Changing a minibinder against a thioesterase family protein

The target was a thioesterase family protein from Pseudomonadota, possibly just one domain of it.

Target sequence: MTERSGARAPCARIRVRAAFHGPPDSGNGGYSAGLIATAIGRELNVRLVRPVPLERELEVIAVEEARWEVRAEGATIATAAPATLSVDVPEPVPYVEAVDVSRHYAGFEQHAFPQCFVCGPQRPVGEGLRIFPGDVPGRGIVAAPWTPAPALESGGAVRPEFIWAALDCPGYFASGSAQVALLGELAVRIERPVHAGERCVVIGWPLAIEGRKHRVGTALFGEHGACCAFGVATWIRVAA

Starting minibinder sequence: MKLSREEKRRLREEFIEEFRRQLEREEEIRRKFFSSEEELERMLKDQMVREYVLEVGDDLDDNIEDVFEDILREHKERR

Folding the sequences together gives this model.
Amino acid sequence: MTERSGARAPCARIRVRAAFHGPPDSGNGGYSAGLIATAIGRELNVRLVRPVPLERELEVIAVEEARWEVRAEGATIATAAPATLSVDVPEPVPYVEAVDVSRHYAGFEQHAFPQCFVCGPQRPVGEGLRIFPGDVPGRGIVAAPWTPAPALESGGAVRPEFIWAALDCPGYFASGSAQVALLGELAVRIERPVHAGERCVVIGWPLAIEGRKHRVGTALFGEHGACCAFGVATWIRVAA
Amino acid sequence: MKLSREEKRRLREEFIEEFRRQLEREEEIRRKFFSSEEELERMLKDQMVREYVLEVGDDLDDNIEDVFEDILREHKERR
Repeated sequence: MTERSGARAPCARIRVRAAFHGPPDSGNGGYSAGLIATAIGRELNVRLVRPVPLERELEVIAVEEARWEVRAEGATIATAAPATLSVDVPEPVPYVEAVDVSRHYAGFEQHAFPQCFVCGPQRPVGEGLRIFPGDVPGRGIVAAPWTPAPALESGGAVRPEFIWAALDCPGYFASGSAQVALLGELAVRIERPVHAGERCVVIGWPLAIEGRKHRVGTALFGEHGACCAFGVATWIRVAA
Repeated sequence: MKLSREEKRRLREEFIEEFRRQLEREEEIRRKFFSSEEELERMLKDQMVREYVLEVGDDLDDNIEDVFEDILREHKERR
């Protein structure tokens, strides 16, 4: 008899520190998803089921050969499964143009989570990623400059969870920012390392809209214009 | 992905019942993870809308957000 109890041993344990919050009391969705995917070590689509608790141990559990659950004290926080990423990544936006359009970031006027680790305008320099996507005229995309801080590096490259985080909020702003939305799912492929001090550009663009579901693409370009990572996400409009 | 309208309506009722169950367990969750009752309730409602839309979609006749708001209002009135 094959033993498959509900009390399976976790294959990893992770914790989202309070500094990496999006909403006030929960982890930033992209950061949390990135931490999960990195702990499993595969190219995954991560689905957020409940708000990610801060400063709590989360257990990553393989529930089937190709399916994982992430739990906090027995409650399922997220699930993960293999991803197939296939999108046409737009042409890069030059860094200087990204800086310019970022000055008109909609989140400076109104932001549901102004202290979000990734895109919150009220996070001080040195604390948040400060990725502030602005509309690129005539392209139907948003772009932001991003120069990763040294603290984000490990082993000569920016840690994968911060790449995932960088590919979170630009997706929200790519599909219209007038309504509250939550990240439902995110998948990311990292193609090349990103380094601290590198003048990167993050872009986001719409893929499809079906009612409240907004499918979006995101991409991170390095200093020389190469696509270092890209993602596909589903954002859900949850409130008017 | 190819749920019939009847299947969507059955899932809708399951989500409604799950939201009611989450609200009944609110105190247990609030003390562990969240600082205010009203913020927790709003987040639970938003999370339920997200999960419903991902699983069911939003093409049935009523606005699921309004349904969950009504349930939340009823819950608050019983306190």

All structures and outcomes here are computational predictions, and none was checked by experiment.

The first candidate made the change V49D in the binder's second helix and scored below the starting design. Neither version had a reliable modelled position on the target, so contacts could not explain the drop. Chemically, the change traded a small hydrophobic side chain for a charged one that is costly to bury.

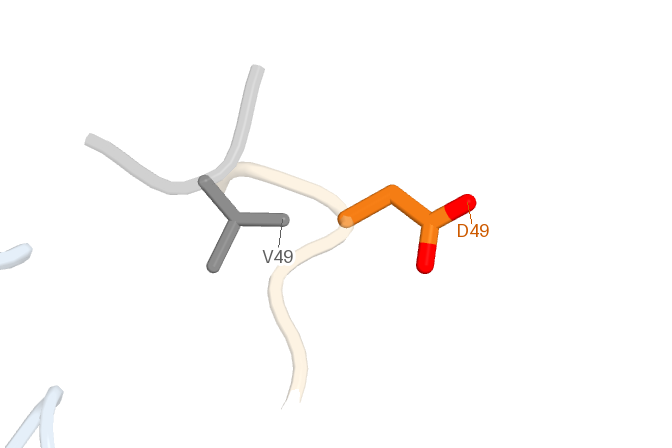
V49D, with the old binder laid onto the new pose and no target residue near enough to draw; in close-ups the old side chain is gray, the new one orange and target residues blue. Each close-up shows one of several predicted models, with close polar atoms joined by dashes; some don't hold up in repeat predictions, and the text doesn't count them.

K45F, also in the second helix, ranked lower than the starting design. An aromatic ring replaced a flexible positive side chain, but the binder's placement stayed uncertain, leaving no contacts from which to infer a cause.

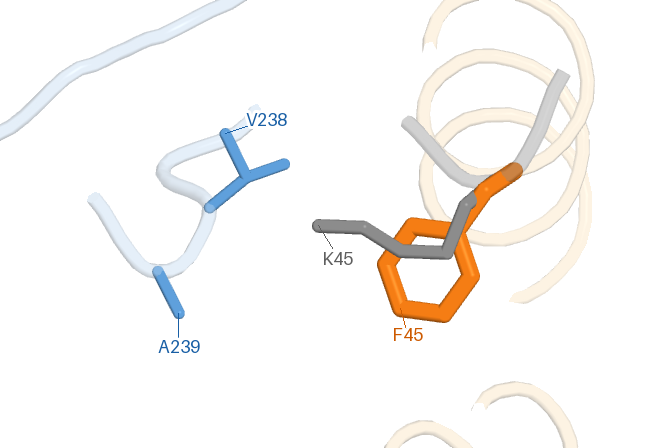
K45F, shown with target V238 and A239.

With D58E, in a binder loop, the ranking was essentially unchanged. Glutamate keeps aspartate's negative charge and reaches one carbon farther. The binder docked convincingly with neither, and the starting design remained the running best.

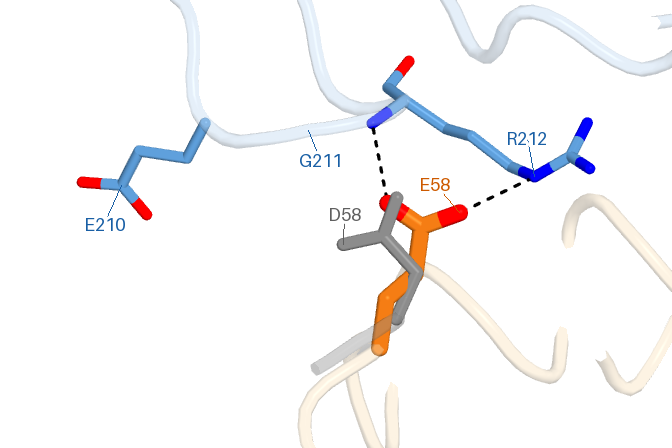
D58E, shown with target E210, G211 and R212.

E18D, in the first helix, scored about level with the running best and was not kept. This time an acid was shortened, and again there was no dependable pose in which to judge its reach.

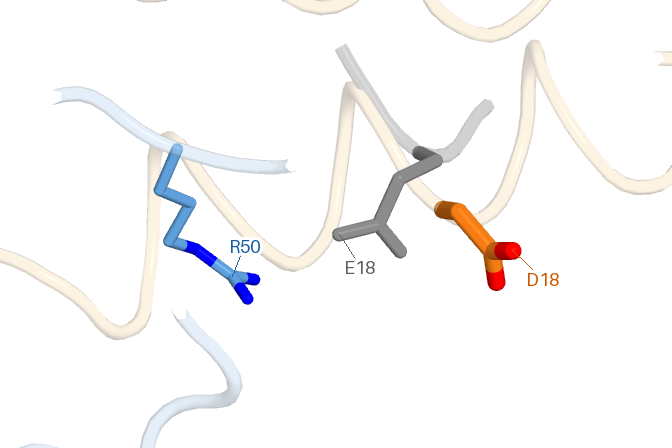
E18D, shown with target R50.

The candidate carrying E51D+L54G in the second helix ranked lower. Aspartate and glycine both favor helices less than the residues they replaced, which may have mattered. With the pose unresolved and the changes made together, neither could be blamed individually.

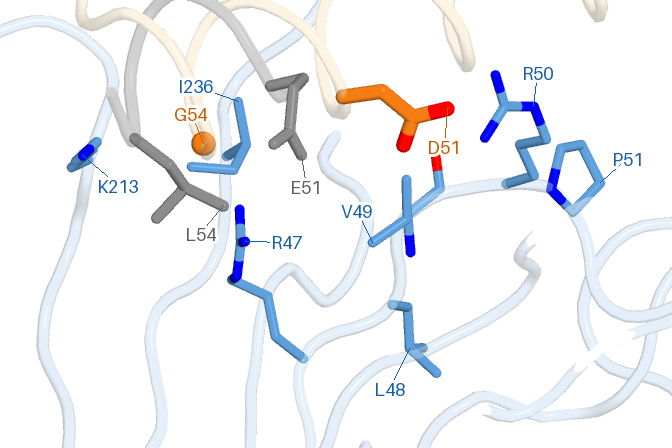
E51D+L54G, shown with nearby target residues including R47, V49, K213 and I236.

L54F on its own scored below the running best. It kept the position hydrophobic while adding bulk and a rigid ring. Neither version was placed with confidence, so the reason remained unknown.

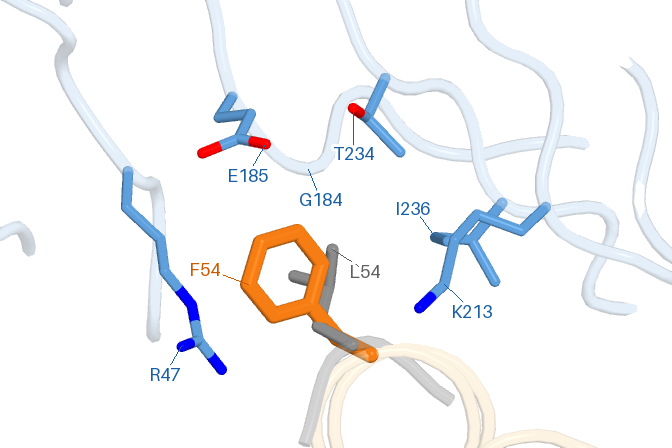
L54F, shown with target R47, G184, E185, K213, T234 and I236.

Next came R50A in the binder's second helix, which ranked lower. Alanine gave up arginine's length, charge and hydrogen-bond donors, but without a trustworthy pose the loss could not be tied to a target partner.

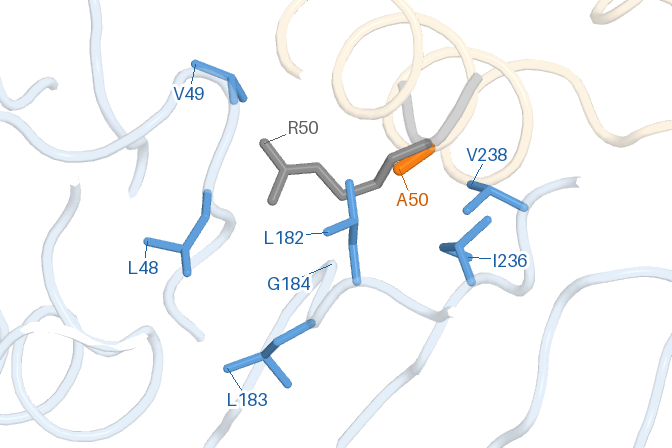
Binder R50A, shown with target residues including L48, V49, L182 and L183.

K32M, in the first helix, scored above the starting design and became the running best. The binder now had a credible pose, in which M32 grazed target P53, R56 and A72. Removing a positive charge near target R56 may have helped that pose emerge, though such light contact was a thin explanation.

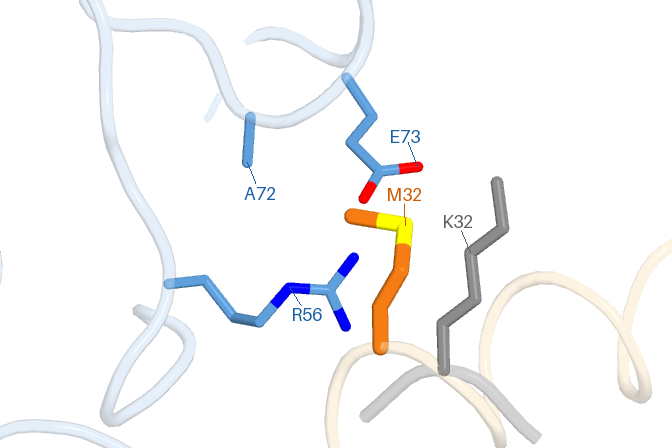
K32M, shown with target R56, A72 and E73.

Q47G, in the second helix, ranked far lower than this new running best. Binder Q47 had rested against target P51, and with glycine there the binder no longer docked reliably. Glycine offers no side chain to cover a proline ring and also loosens a helix, so either effect could have contributed.

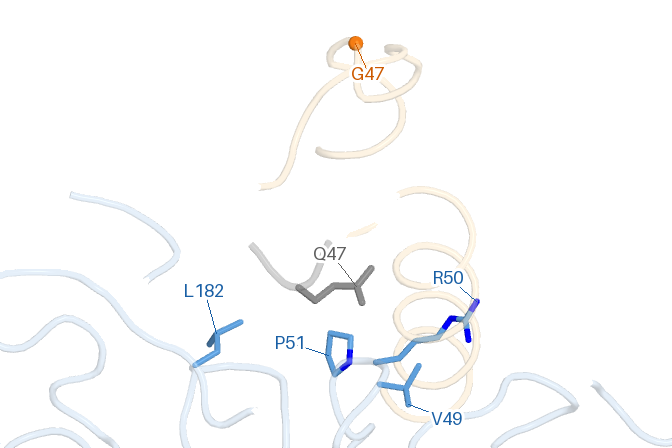
Q47G, laid onto the earlier design's pose, with target V49, R50, P51 and L182.

The candidate with R30F, in the first helix, ranked higher, and the change was carried forward alongside K32M. Neither the arginine nor the phenylalanine touched the target consistently, so direct contacts did not account for the gain.

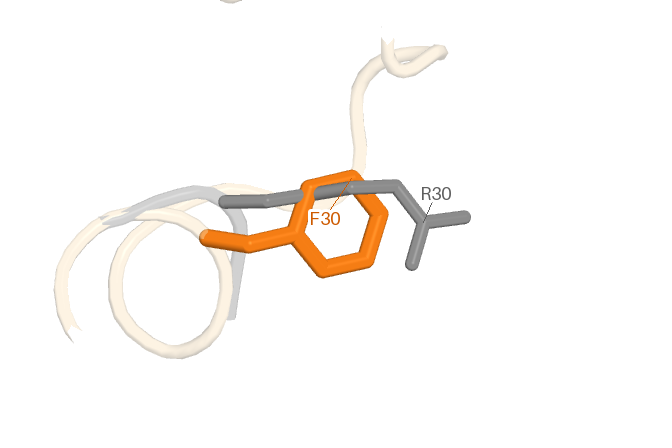
R30F, with no target residue close enough to be drawn.

L54Q scored far below the running best. Binder L54 had nestled against target R47, G184, T234 and I236, and with glutamine the pose became uncertain. The two side chains are similar in size, which suggested that polarity was the problem. An amide is probably a poor partner for an isoleucine and the carbon-rich parts of arginine and threonine.

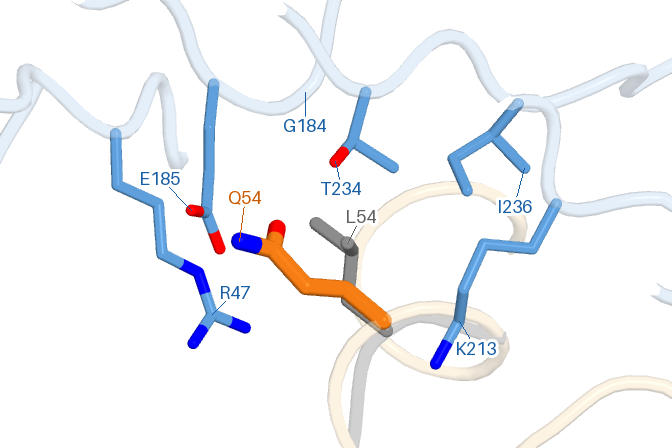
L54Q, laid onto the earlier design's pose, with target R47, G184, E185, K213, T234 and I236.

L54F, now made on the running best carrying R30F+K32M, left the ranking about where it was. Binder F54 kept leucine's partners, reached target E185 as well, and made a backbone hydrogen bond to target K213. Binder R50 also came to lie against target V49. The patch seemed to tolerate a ring, but the added contacts brought no clear advantage, and leucine stayed.

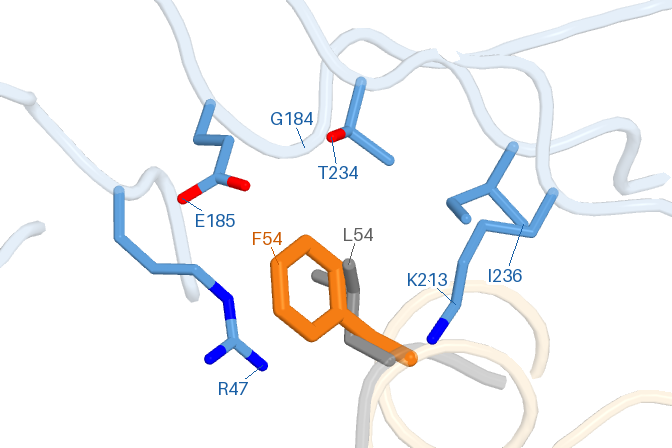
L54F, shown with target R47, G184, E185, K213, T234 and I236.

V53T+N63G ranked far lower. In the running best, V53 in the second helix lay against target R212 and I236, while N63 in a binder loop hydrogen-bonded to that same arginine. The candidate lost its defined pose. Threonine put a hydroxyl into a largely nonpolar contact and glycine removed a hydrogen-bonding side chain, so either or both may have been responsible.

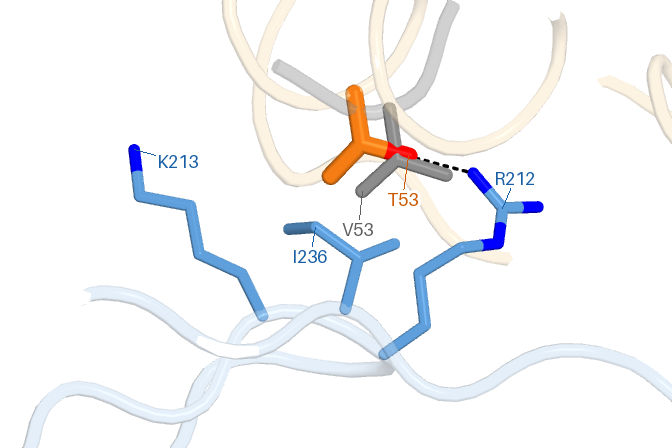
The V53T change, shown with target R212, K213 and I236.

Q47G, repeated on the current running best, scored far below it. Binder Q47 had packed against target R50 and P51, whereas G47 only brushed target L182 and V238 in a shifted pose. Binder V49 lost its contact with target V238, binder R50 its hydrogen bond to the backbone of target V49, and binder E51 its salt bridge to target R47. Both glycine candidates thus suggested that Q47 helped seat the whole second helix.

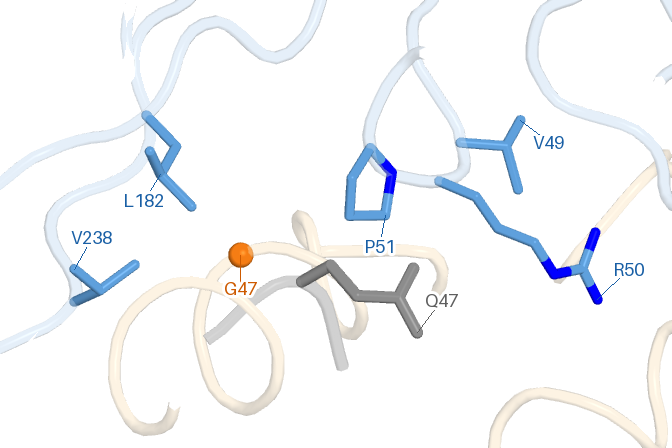
Q47G, shown with target V49, R50, P51, L182 and V238.

M43Q, in the second helix, scored above the running best and took its place. Methionine had leaned on target P51, while glutamine hydrogen-bonded to target S26 and the backbone of target P24. An amide can satisfy a loop's exposed polar groups in a way methionine cannot, which plausibly explained the gain. Elsewhere, binder F30 met target A75, binder F33 met target R56, and binder E39 met target P24. Binder Q47 lost touch with target P51, as did binder L54 with target G184.

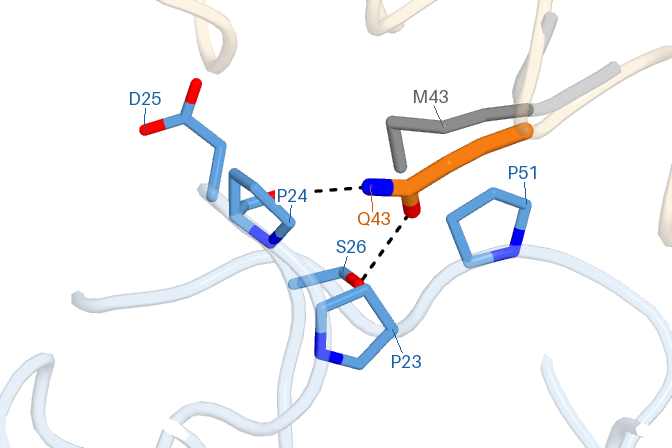
M43Q, shown with target P23, P24, D25, S26 and P51.

M32K+L54F ranked higher than the running best, and both changes were kept. Binder M32 had only skimmed target R56, but the restored lysine formed a salt bridge with target E73. Binder L54 had contacted target R47 and I236; F54 added target G184, E185 and T234, plus a backbone hydrogen bond to target K213. Binder Q22 also gained contact with target R50, and binder F30 and Q47 with target P51. The credit could not be divided, since neither change was tested alone on this running best. Earlier, removing the lysine had helped and L54F had been unfavorable or neutral, so their value apparently depended on the rest of the binder.

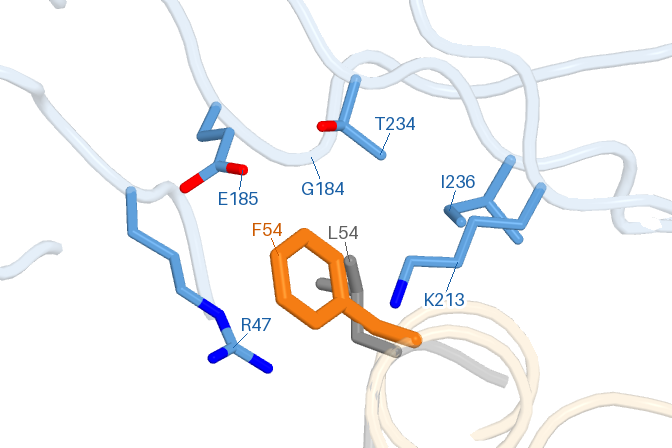
The L54F change, shown with target R47, G184, E185, K213, T234 and I236.

That candidate was the best overall. It ranked far higher than the start, had a confidently predicted interface, and differed from the starting sequence by R30F+M43Q+L54F.

Final minibinder sequence: MKLSREEKRRLREEFIEEFRRQLEREEEIFRKFFSSEEELERQLKDQMVREYVFEVGDDLDDNIEDVFEDILREHKERR

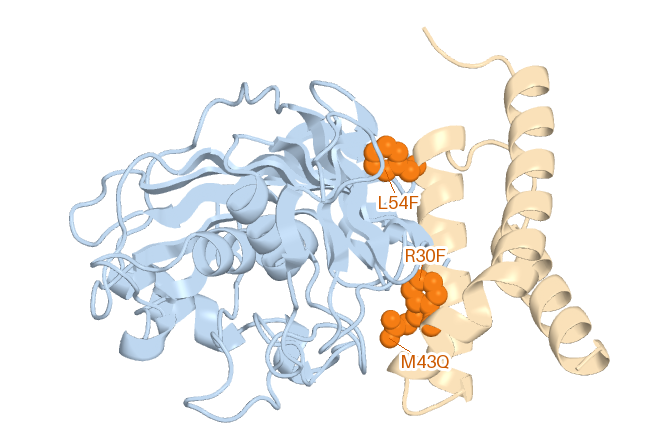
The whole final complex, with the target pale blue, the binder pale orange and the side chains that differ from the start as orange spheres.

For this target, the predictions favored a second helix laid across the strands bearing target R47, G184, T234 and I236. Binder position 54 suited a sizeable hydrophobic side chain, either leucine or, in the final setting, phenylalanine. Beside it, binder V53 covered target I236 and R212, and binder R50 hydrogen-bonded to the backbone of target L48 and L183. Along the target's loops, the predictions favored glutamine at binder position 47 to pack on target R50 and P51, and at position 43 to bond with target P24 and S26. In the first helix, binder F30 ended up against target R50, P51, A75 and I77, although its benefit appeared before those contacts did.

Complementary charges completed the modelled interface, though most were never tested individually. Binder E18 and E26 paired with target R50, binder E51 and E55 with target R47, binder D58 and E65 with target R212, and binder K32 with target E73. The predictions argued most strongly against glycine at binder position 47, polar glutamine at 54, and the combination V53T+N63G. They also disfavored V49D, K45F, R50A and E51D+L54G in the binder, though only in a design that had no settled pose.